# Nanobody design against a Sel1 repeat protein

Our target is a Sel1 repeat family protein from Campylobacter concisus.

Target sequence: MALANFIQEELGDEVQSFAINNTLCNKKYAPGCYNVGWMIERTGGDIGEMMEYYERSCKLGYVGGCARAAWLYEGNFNENRYEQVKKDAKKAKQMRKKACELGDKQSC

Starting nanobody, numbered sequentially rather than by an antibody scheme: QVQLVESGGGLVQAGGSLRLSCAASGSILITSTAGWYRQAPGKQRELVAAIKINGRTNYADSVKGRFTLSRDNAKNTVYLQMNSLKPEDTAVYYCNVKSNGEYWGQGTQVTVSS

Modelled complex:
């Protein structure tokens, strides 16, 4: 018995989860934008689009998006999978300021 | 590692149609920008069509209205429907996937005879 059917069902779950969260993001539900960003990160997807989704999550008021974007822009990671994210101290500070305003005291 | 398998190229008369397929493994295309480039003999590789993860498409002016790019996320496959083909569409067509790296297919020859 081949495992292809089981693997295809897991891919279908990822596709459905993406569709739900992206729809929520388009309706300006900030955690939906964060979840899409996280799906891109977890699957090793397009880093530029990942950053766009995290930043949109932050702008819509989700502190998790602000903190994640800031951490990535600060460039303090040791993993090669993030090397396409250009370090940007100015954007990192903007994201940290927004996170602080949203209640994340570690970002202050 | 992302592996890309292209198919659907071949010889066709002007005015005809072809459908190119690019099946991916090792990465989920729904979280990647994907598309097609082409290279004619003696020319540089040029963008033909791309689709972003949000579904927005971009086409080269020379193919707009004749080519349609689509993505089947459940099959992890990108398609390029090429209609109203012209001899100037003759090229090797390459699938391209941009994720946390950039990946290319081996290329598939499209030849449009007059």
């Amino acid at each position: 018995m081949a495992l292809a059917n089981f693997i295809q069902e897991e891919l279908g779950d990822e596709v459905q989860s993406f569709a739900i969260n992206n729809t929520l993001c388009n309706k300006k539900y900030a955690p939906g934008c964060y979840n899409v960003g996280w799906m891109i990160e977890r699957t090793g997807g397009d880093i530029g689009e990942m950053m766009e989704y995290y930043e949109r999550s932050c702008k819509l008021g989700y502190v998790g998006g602000c903190a994640r974007a800031a951490w990535l822009y600060e460039g303090n990671f040791n993993e090669n999978r993030y090397e396409q994210v250009k370090k940007d101290a100015k954007k990192a500070k903007q994201m940290r300021k927004k996170a602080c305003e949203l209640g994340d005291k570690q970002s202050c | 590692q992302v592996q890309l398998v292209e198919s659907g190229g071949g010889l066709v008369q002007a005015g005809g149609s072809l459908r190119l397929s690019c099946a991916a493994s090792g990465s989920i295309l729904i979280t990647s920008t994907a598309g097609w480039y082409r290279q004619a003999p003696g020319k540089q590789r040029e963008l033909v069509a791309a689709i972003k993860i949000n579904g927005r498409t971009n086409y080269a002016d020379s193919v707009k209205g004749r080519f349609t790019l689509s993505r089947d996320n459940a099959k992890n496959t990108v398609y390029l429907q090429m209609n109203s083909l012209k001899p100037e569409d003759t090229a090797v067509y390459y699938c391209n996937v941009k994720s946390n790296g950039e990946y290319w297919g081996q290329g598939t020859q499209v030849t449009v005879s007059s």

Every structure and change in binding we discuss is computed, not measured.

## 1. Asn100→Gln

We begin in the nanobody's CDR3 with Asn100→Gln, and predicted binding is essentially unchanged. The longer amide reaches target Ile47 and keeps the hydrogen bonds to target Gly44, Gly45 and Gln84. Those bonds use the nanobody's backbone, which may explain the tolerance. The starting design remains the current lead.

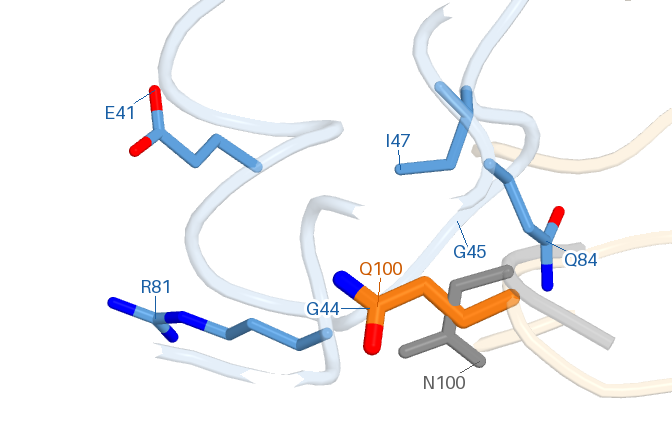
Asn100→Gln near target Gly44, Gly45, Ile47 and Gln84, with the old side chain gray, the new one orange and target residues blue. The close-ups each come from a single predicted structure, whose polar contacts are dashed; the text counts only contacts that most of the models share.

## 2. Ser99→Asn

Next door, Ser99→Asn is expected to hurt. Both residues rest against Gly45 in a target loop, so the larger amide finds no new partner, while nanobody Ile53 loses touch with target Tyr53. Space beside this loop may be limited. We keep serine.

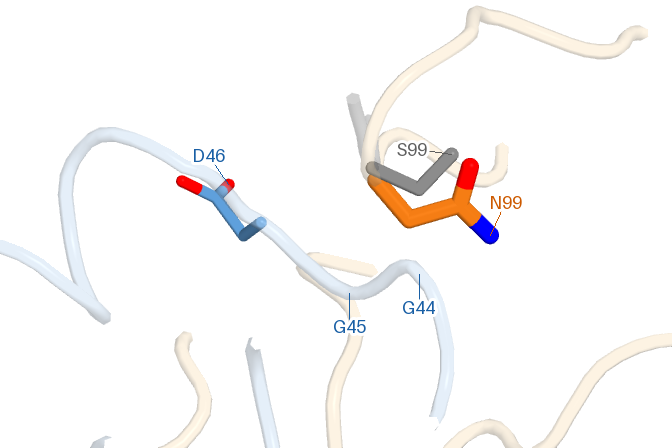
Ser99→Asn beside target Gly44, Gly45 and Asp46.

## 3. Ile30→Leu

In CDR1, Ile30→Leu ranks about level with the current lead. Leucine covers the same hydrophobic patch, target Val15 and Phe18, and also meets Glu14. Either isomer seems to suit this helix, and isoleucine stays.

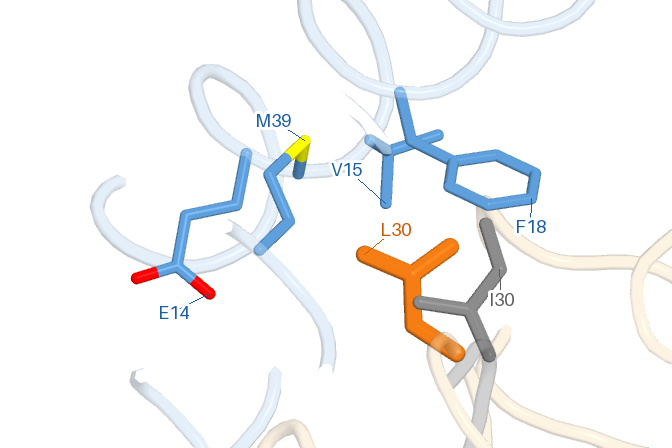
Ile30→Leu with target Glu14, Val15 and Phe18.

## 4. Ile53→Trp

With Ile53→Trp in CDR2, predicted affinity decreases sharply. Isoleucine nestles among target Phe18, Ile40, Glu49 and Tyr53, its backbone hydrogen-bonded to Glu49. The tryptophan candidate cannot be placed reliably, so we can only infer that the indole is too large. We discard it.

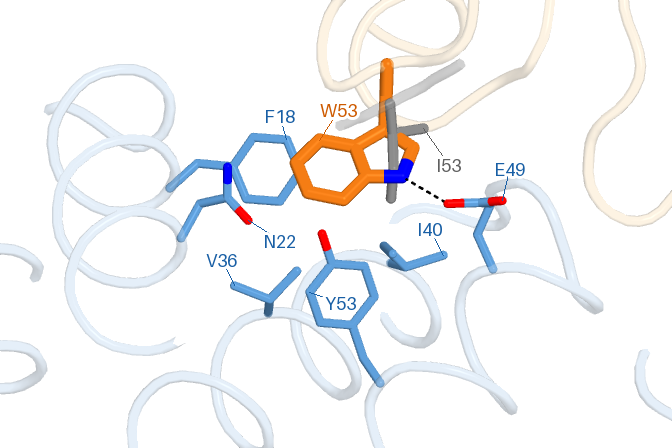
Ile53→Trp among target Phe18, Ile40, Glu49 and Tyr53.

## 5. Ile30→Phe and Ser99→Val

Together, Ile30→Phe and Ser99→Val rank worse, and neither is kept. The original residues meet target Val15 and Phe18, and Gly45, respectively, but the new arrangement is uncertain. Added bulk at either site could be responsible.

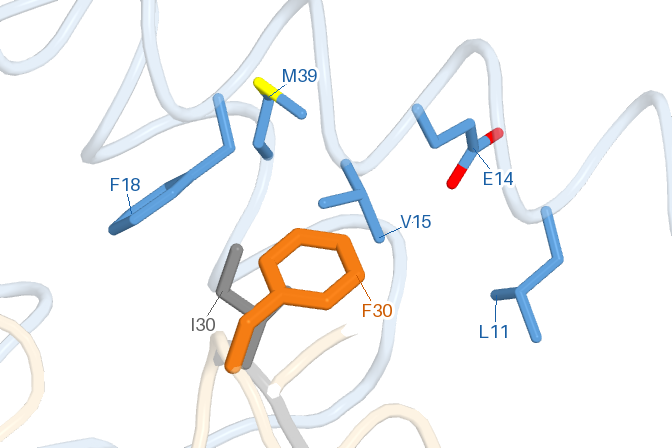
Ile30→Phe near target Leu11, Val15 and Phe18.

## 6. Ile30→Thr and Ser99→Thr

Pairing Ile30→Thr with Ser99→Thr is computed to be unfavorable. The smaller, more polar Thr30 retains target Phe18 but loses Val15. Thr99 stays against Gly45 and adds a backbone hydrogen bond with target Ile47, yet nanobody Thr33 and Ile53 lose their bonds to target Glu49. We cannot apportion the cost, and the current lead stands.

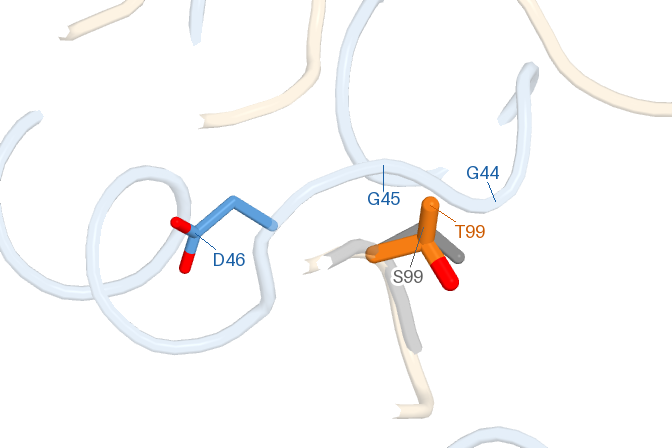
Ser99→Thr beside target Gly44, Gly45 and Asp46.

## 7. Thr33→Val

For Thr33→Val in CDR1, predicted binding is reduced. Threonine hydrogen-bonds to target Asp46 and Glu49, and valine has a similar shape without the hydroxyl. Its placement is uncertain, but leaving those carboxylates without their donor is a plausible cost. Threonine stays.

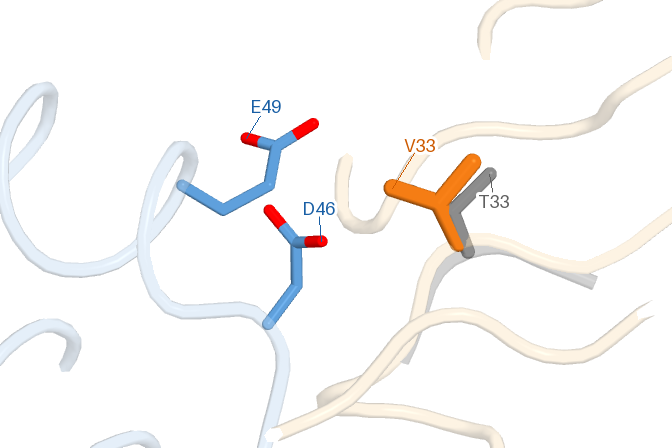
Thr33→Val facing target Asp46 and Glu49.

## 8. Ile53→Phe

Back in CDR2, Ile53→Phe ranks far worse and is dropped. There is no dependable model of the ring in isoleucine's place between target Phe18, Ile40 and Tyr53. As with tryptophan, we suspect that a rigid aromatic group does not fit.

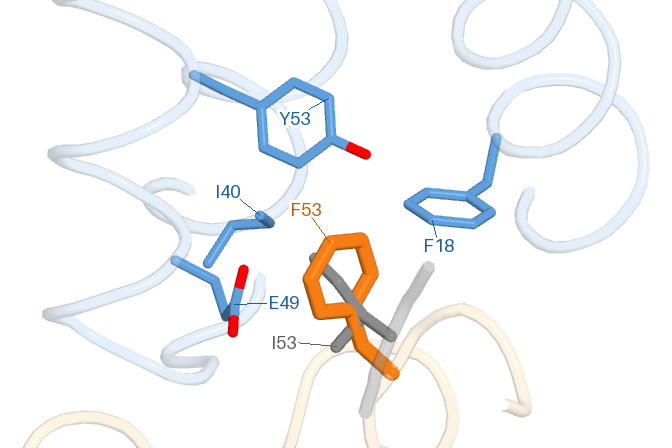
Ile53→Phe among target Phe18, Ile40, Glu49 and Tyr53.

## 9. Ser99→Asp and Asn100→Gln

Combining Ser99→Asp with Asn100→Gln is expected to hurt badly, and we keep neither. How this candidate meets the target's Gly44–Gly45 loop is unresolved. Because Gln100 alone was neutral, suspicion falls on aspartate, which would bring extra bulk and negative charge close to target Asp46.

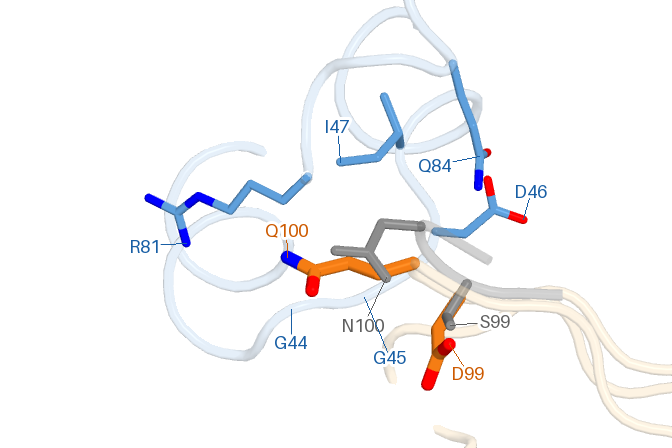
Ser99→Asp and Asn100→Gln around target Gly44, Gly45, Asp46 and Gln84.

## 10. Thr33→Glu

Predicted affinity decreases with Thr33→Glu. Without a trustworthy structure, we reason from chemistry: a carboxylate cannot normally replace threonine's hydrogen bonds to target Asp46 and Glu49, and should repel both. The starting design is still the current lead.

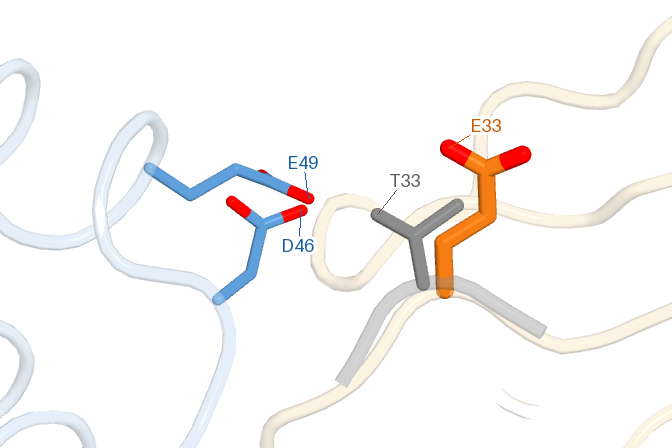
Thr33→Glu facing target Asp46 and Glu49.

## 11. Ser99→Ala

With Ser99→Ala, predicted binding is improved. Alanine preserves the contact with target Gly45. Elsewhere, nanobody Ile30 reaches target Glu14, and nanobody Thr31 reaches target Met39. Nanobody Asn100 gives up its backbone bond to target Gln84 and bonds to the backbone of Arg81. Shedding the hydroxyl may let the surfaces settle more snugly. This becomes the current lead.

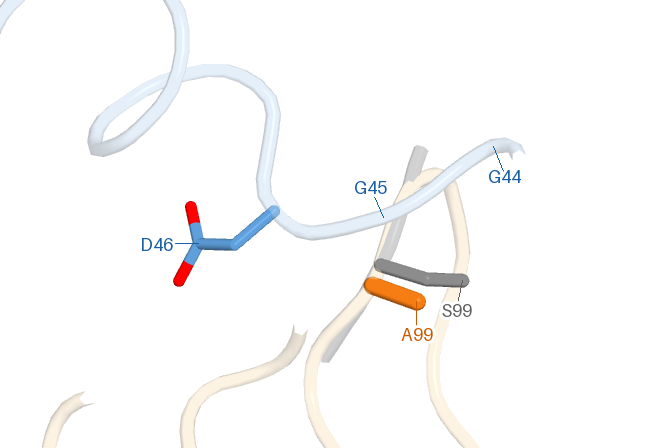
Ser99→Ala beside target Gly44, Gly45 and Asp46.

## 12. Ser32→Thr and Asn100→Tyr

The candidate carrying Ser32→Thr and Asn100→Tyr ranks worse. Either residue at CDR1 position 32 only grazes target Gly45 and Asp46. Tyr100 keeps the backbone pairing, leans on target Arg81 and bonds to Glu41's backbone, but asparagine's hydrogen bonds to Arg81 and Gln84 disappear. So do CDR1's recently gained contacts with target Glu14 and Met39. Neither substitution is isolated, and neither goes forward.

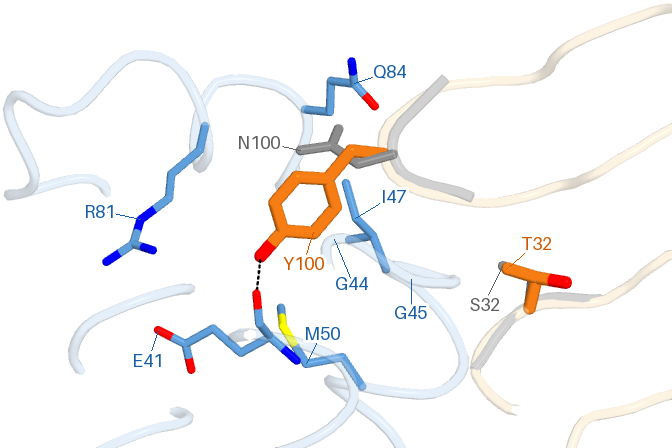
Ser32→Thr and Asn100→Tyr with target Glu41, Gly44, Gly45, Arg81 and Gln84.

## 13. Ile28→Tyr and Ile30→Val

In CDR1, Ile28→Tyr together with Ile30→Val is expected to help. Ile28 touches target Gly44 in the current lead, whereas tyrosine spreads across Phe6, Leu11, Glu14 and Thr43 and hydrogen-bonds to Glu10. Val30 lets go of target Glu14 but holds Val15 and Phe18. The ring's broad contact is an attractive explanation, though the credit belongs to the pair. Both join Ala99 in the current lead.

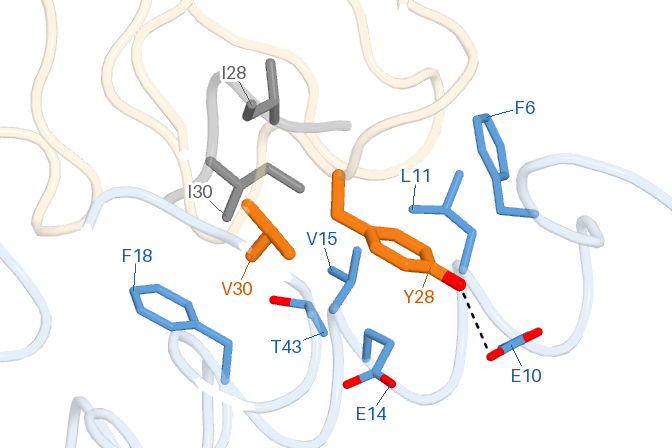
Ile28→Tyr and Ile30→Val against target Phe6, Glu10, Leu11, Glu14, Val15 and Phe18.

## 14. Ala99→Arg

Ala99→Arg is computed to be strongly unfavorable. Arginine keeps the contact with target Gly45 and adds hydrogen bonds to the backbone of Thr43 and Gly44. Bonds from nanobody Thr33 and Ile53 to target Glu49, absent in the current lead, also return. However, nanobody Val30 loses target Val15, and nanobody Asn100 no longer nestles against Gly44. Accommodating the long side chain may cost more than the bonds repay, so alanine stays.

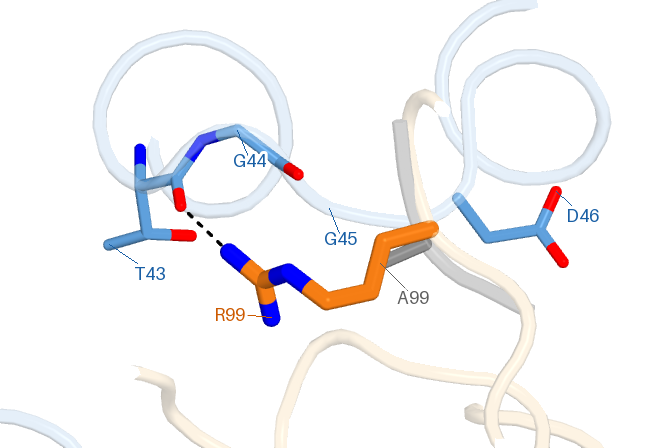
Ala99→Arg beside target Thr43, Gly44, Gly45 and Asp46.

## 15. Ile53→Val

Predicted affinity increases with Ile53→Val. Although a carbon smaller, valine still touches target Phe18, Ile40, Glu49 and Tyr53, and its backbone regains the hydrogen bond to Glu49. Alongside the aromatic results, this suggests a tight site that prefers a compact hydrophobic group. We carry valine into the current lead.

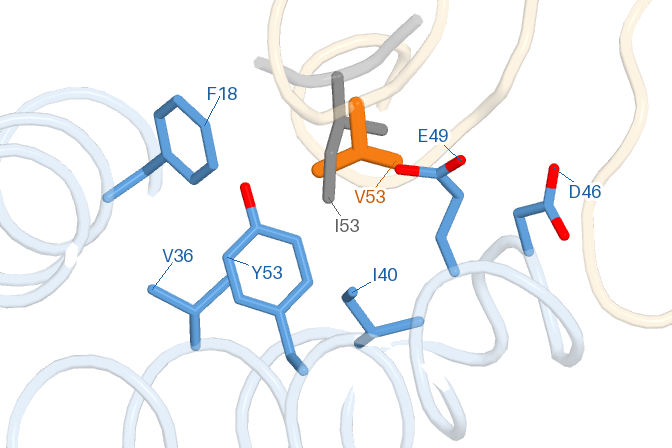
Ile53→Val among target Phe18, Ile40, Glu49 and Tyr53.

## 16. Asn54→Ser

In CDR2, Asn54→Ser leaves predicted binding about the same. The shorter residue trades contact with target Tyr53 for a backbone hydrogen bond to Glu49, while nanobody Asn100 loses its packing against target Arg81. These changes may roughly cancel, and we retain asparagine.

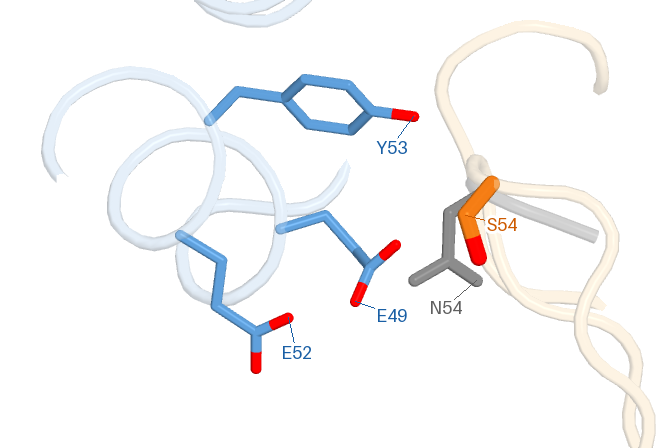
Asn54→Ser near target Glu49, Glu52 and Tyr53.

## What this target wants from a binder

The best design carries Ile28→Tyr, Ile30→Val, Ile53→Val and Ser99→Ala. It ranks far above the start in predicted binding, and its interface is modelled with confidence.

Final nanobody: QVQLVESGGGLVQAGGSLRLSCAASGSYLVTSTAGWYRQAPGKQRELVAAIKVNGRTNYADSVKGRFTLSRDNAKNTVYLQMNSLKPEDTAVYYCNVKANGEYWGQGTQVTVSS

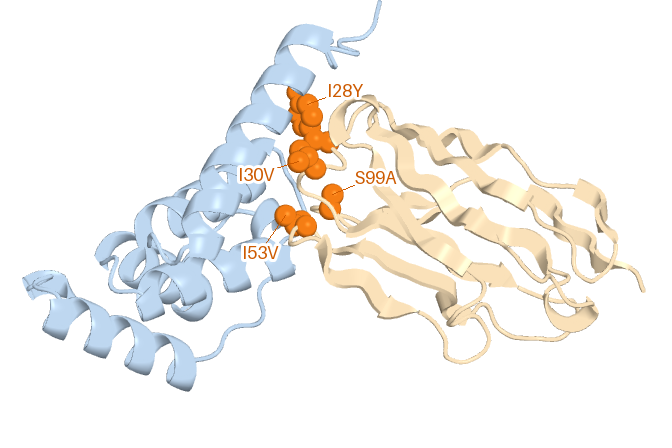
The final complex, with the target pale blue, the nanobody pale orange and side chains that differ from the start as orange spheres.

Along the target's helices, the predictions favor hydrophobic side chains sized to each site. Nanobody Tyr28 lies across target Glu10, Leu11, Glu14 and Thr43, and nanobody Val30 covers Val15 and Phe18, although these substitutions were only assessed together. Position 53 does best with valine, set between target Phe18, Ile40 and Tyr53. The nanobody's framework Asn73 and Asn76 add contacts with target Val15 and Leu11.

At the acidic patch, the predictions favor keeping the hydroxyl of nanobody Thr33, which bonds to target Asp46. Nanobody Lys52, never varied, supplies positive charge for salt bridges with target Glu49 and Glu52.

At the target's glycine loop, the models rely on backbone pairing: nanobody Thr31 with Asp46, and nanobody Asn100 with Gly44 and Gly45. Position 100 also tolerates glutamine, while position 99 does best with a small alanine.

The predictions argue against aromatic rings at nanobody position 53, valine or glutamate at 33, and larger side chains at 99. Extra hydrogen bonds alone are a poor guide here, since they can come at the expense of neighboring contacts.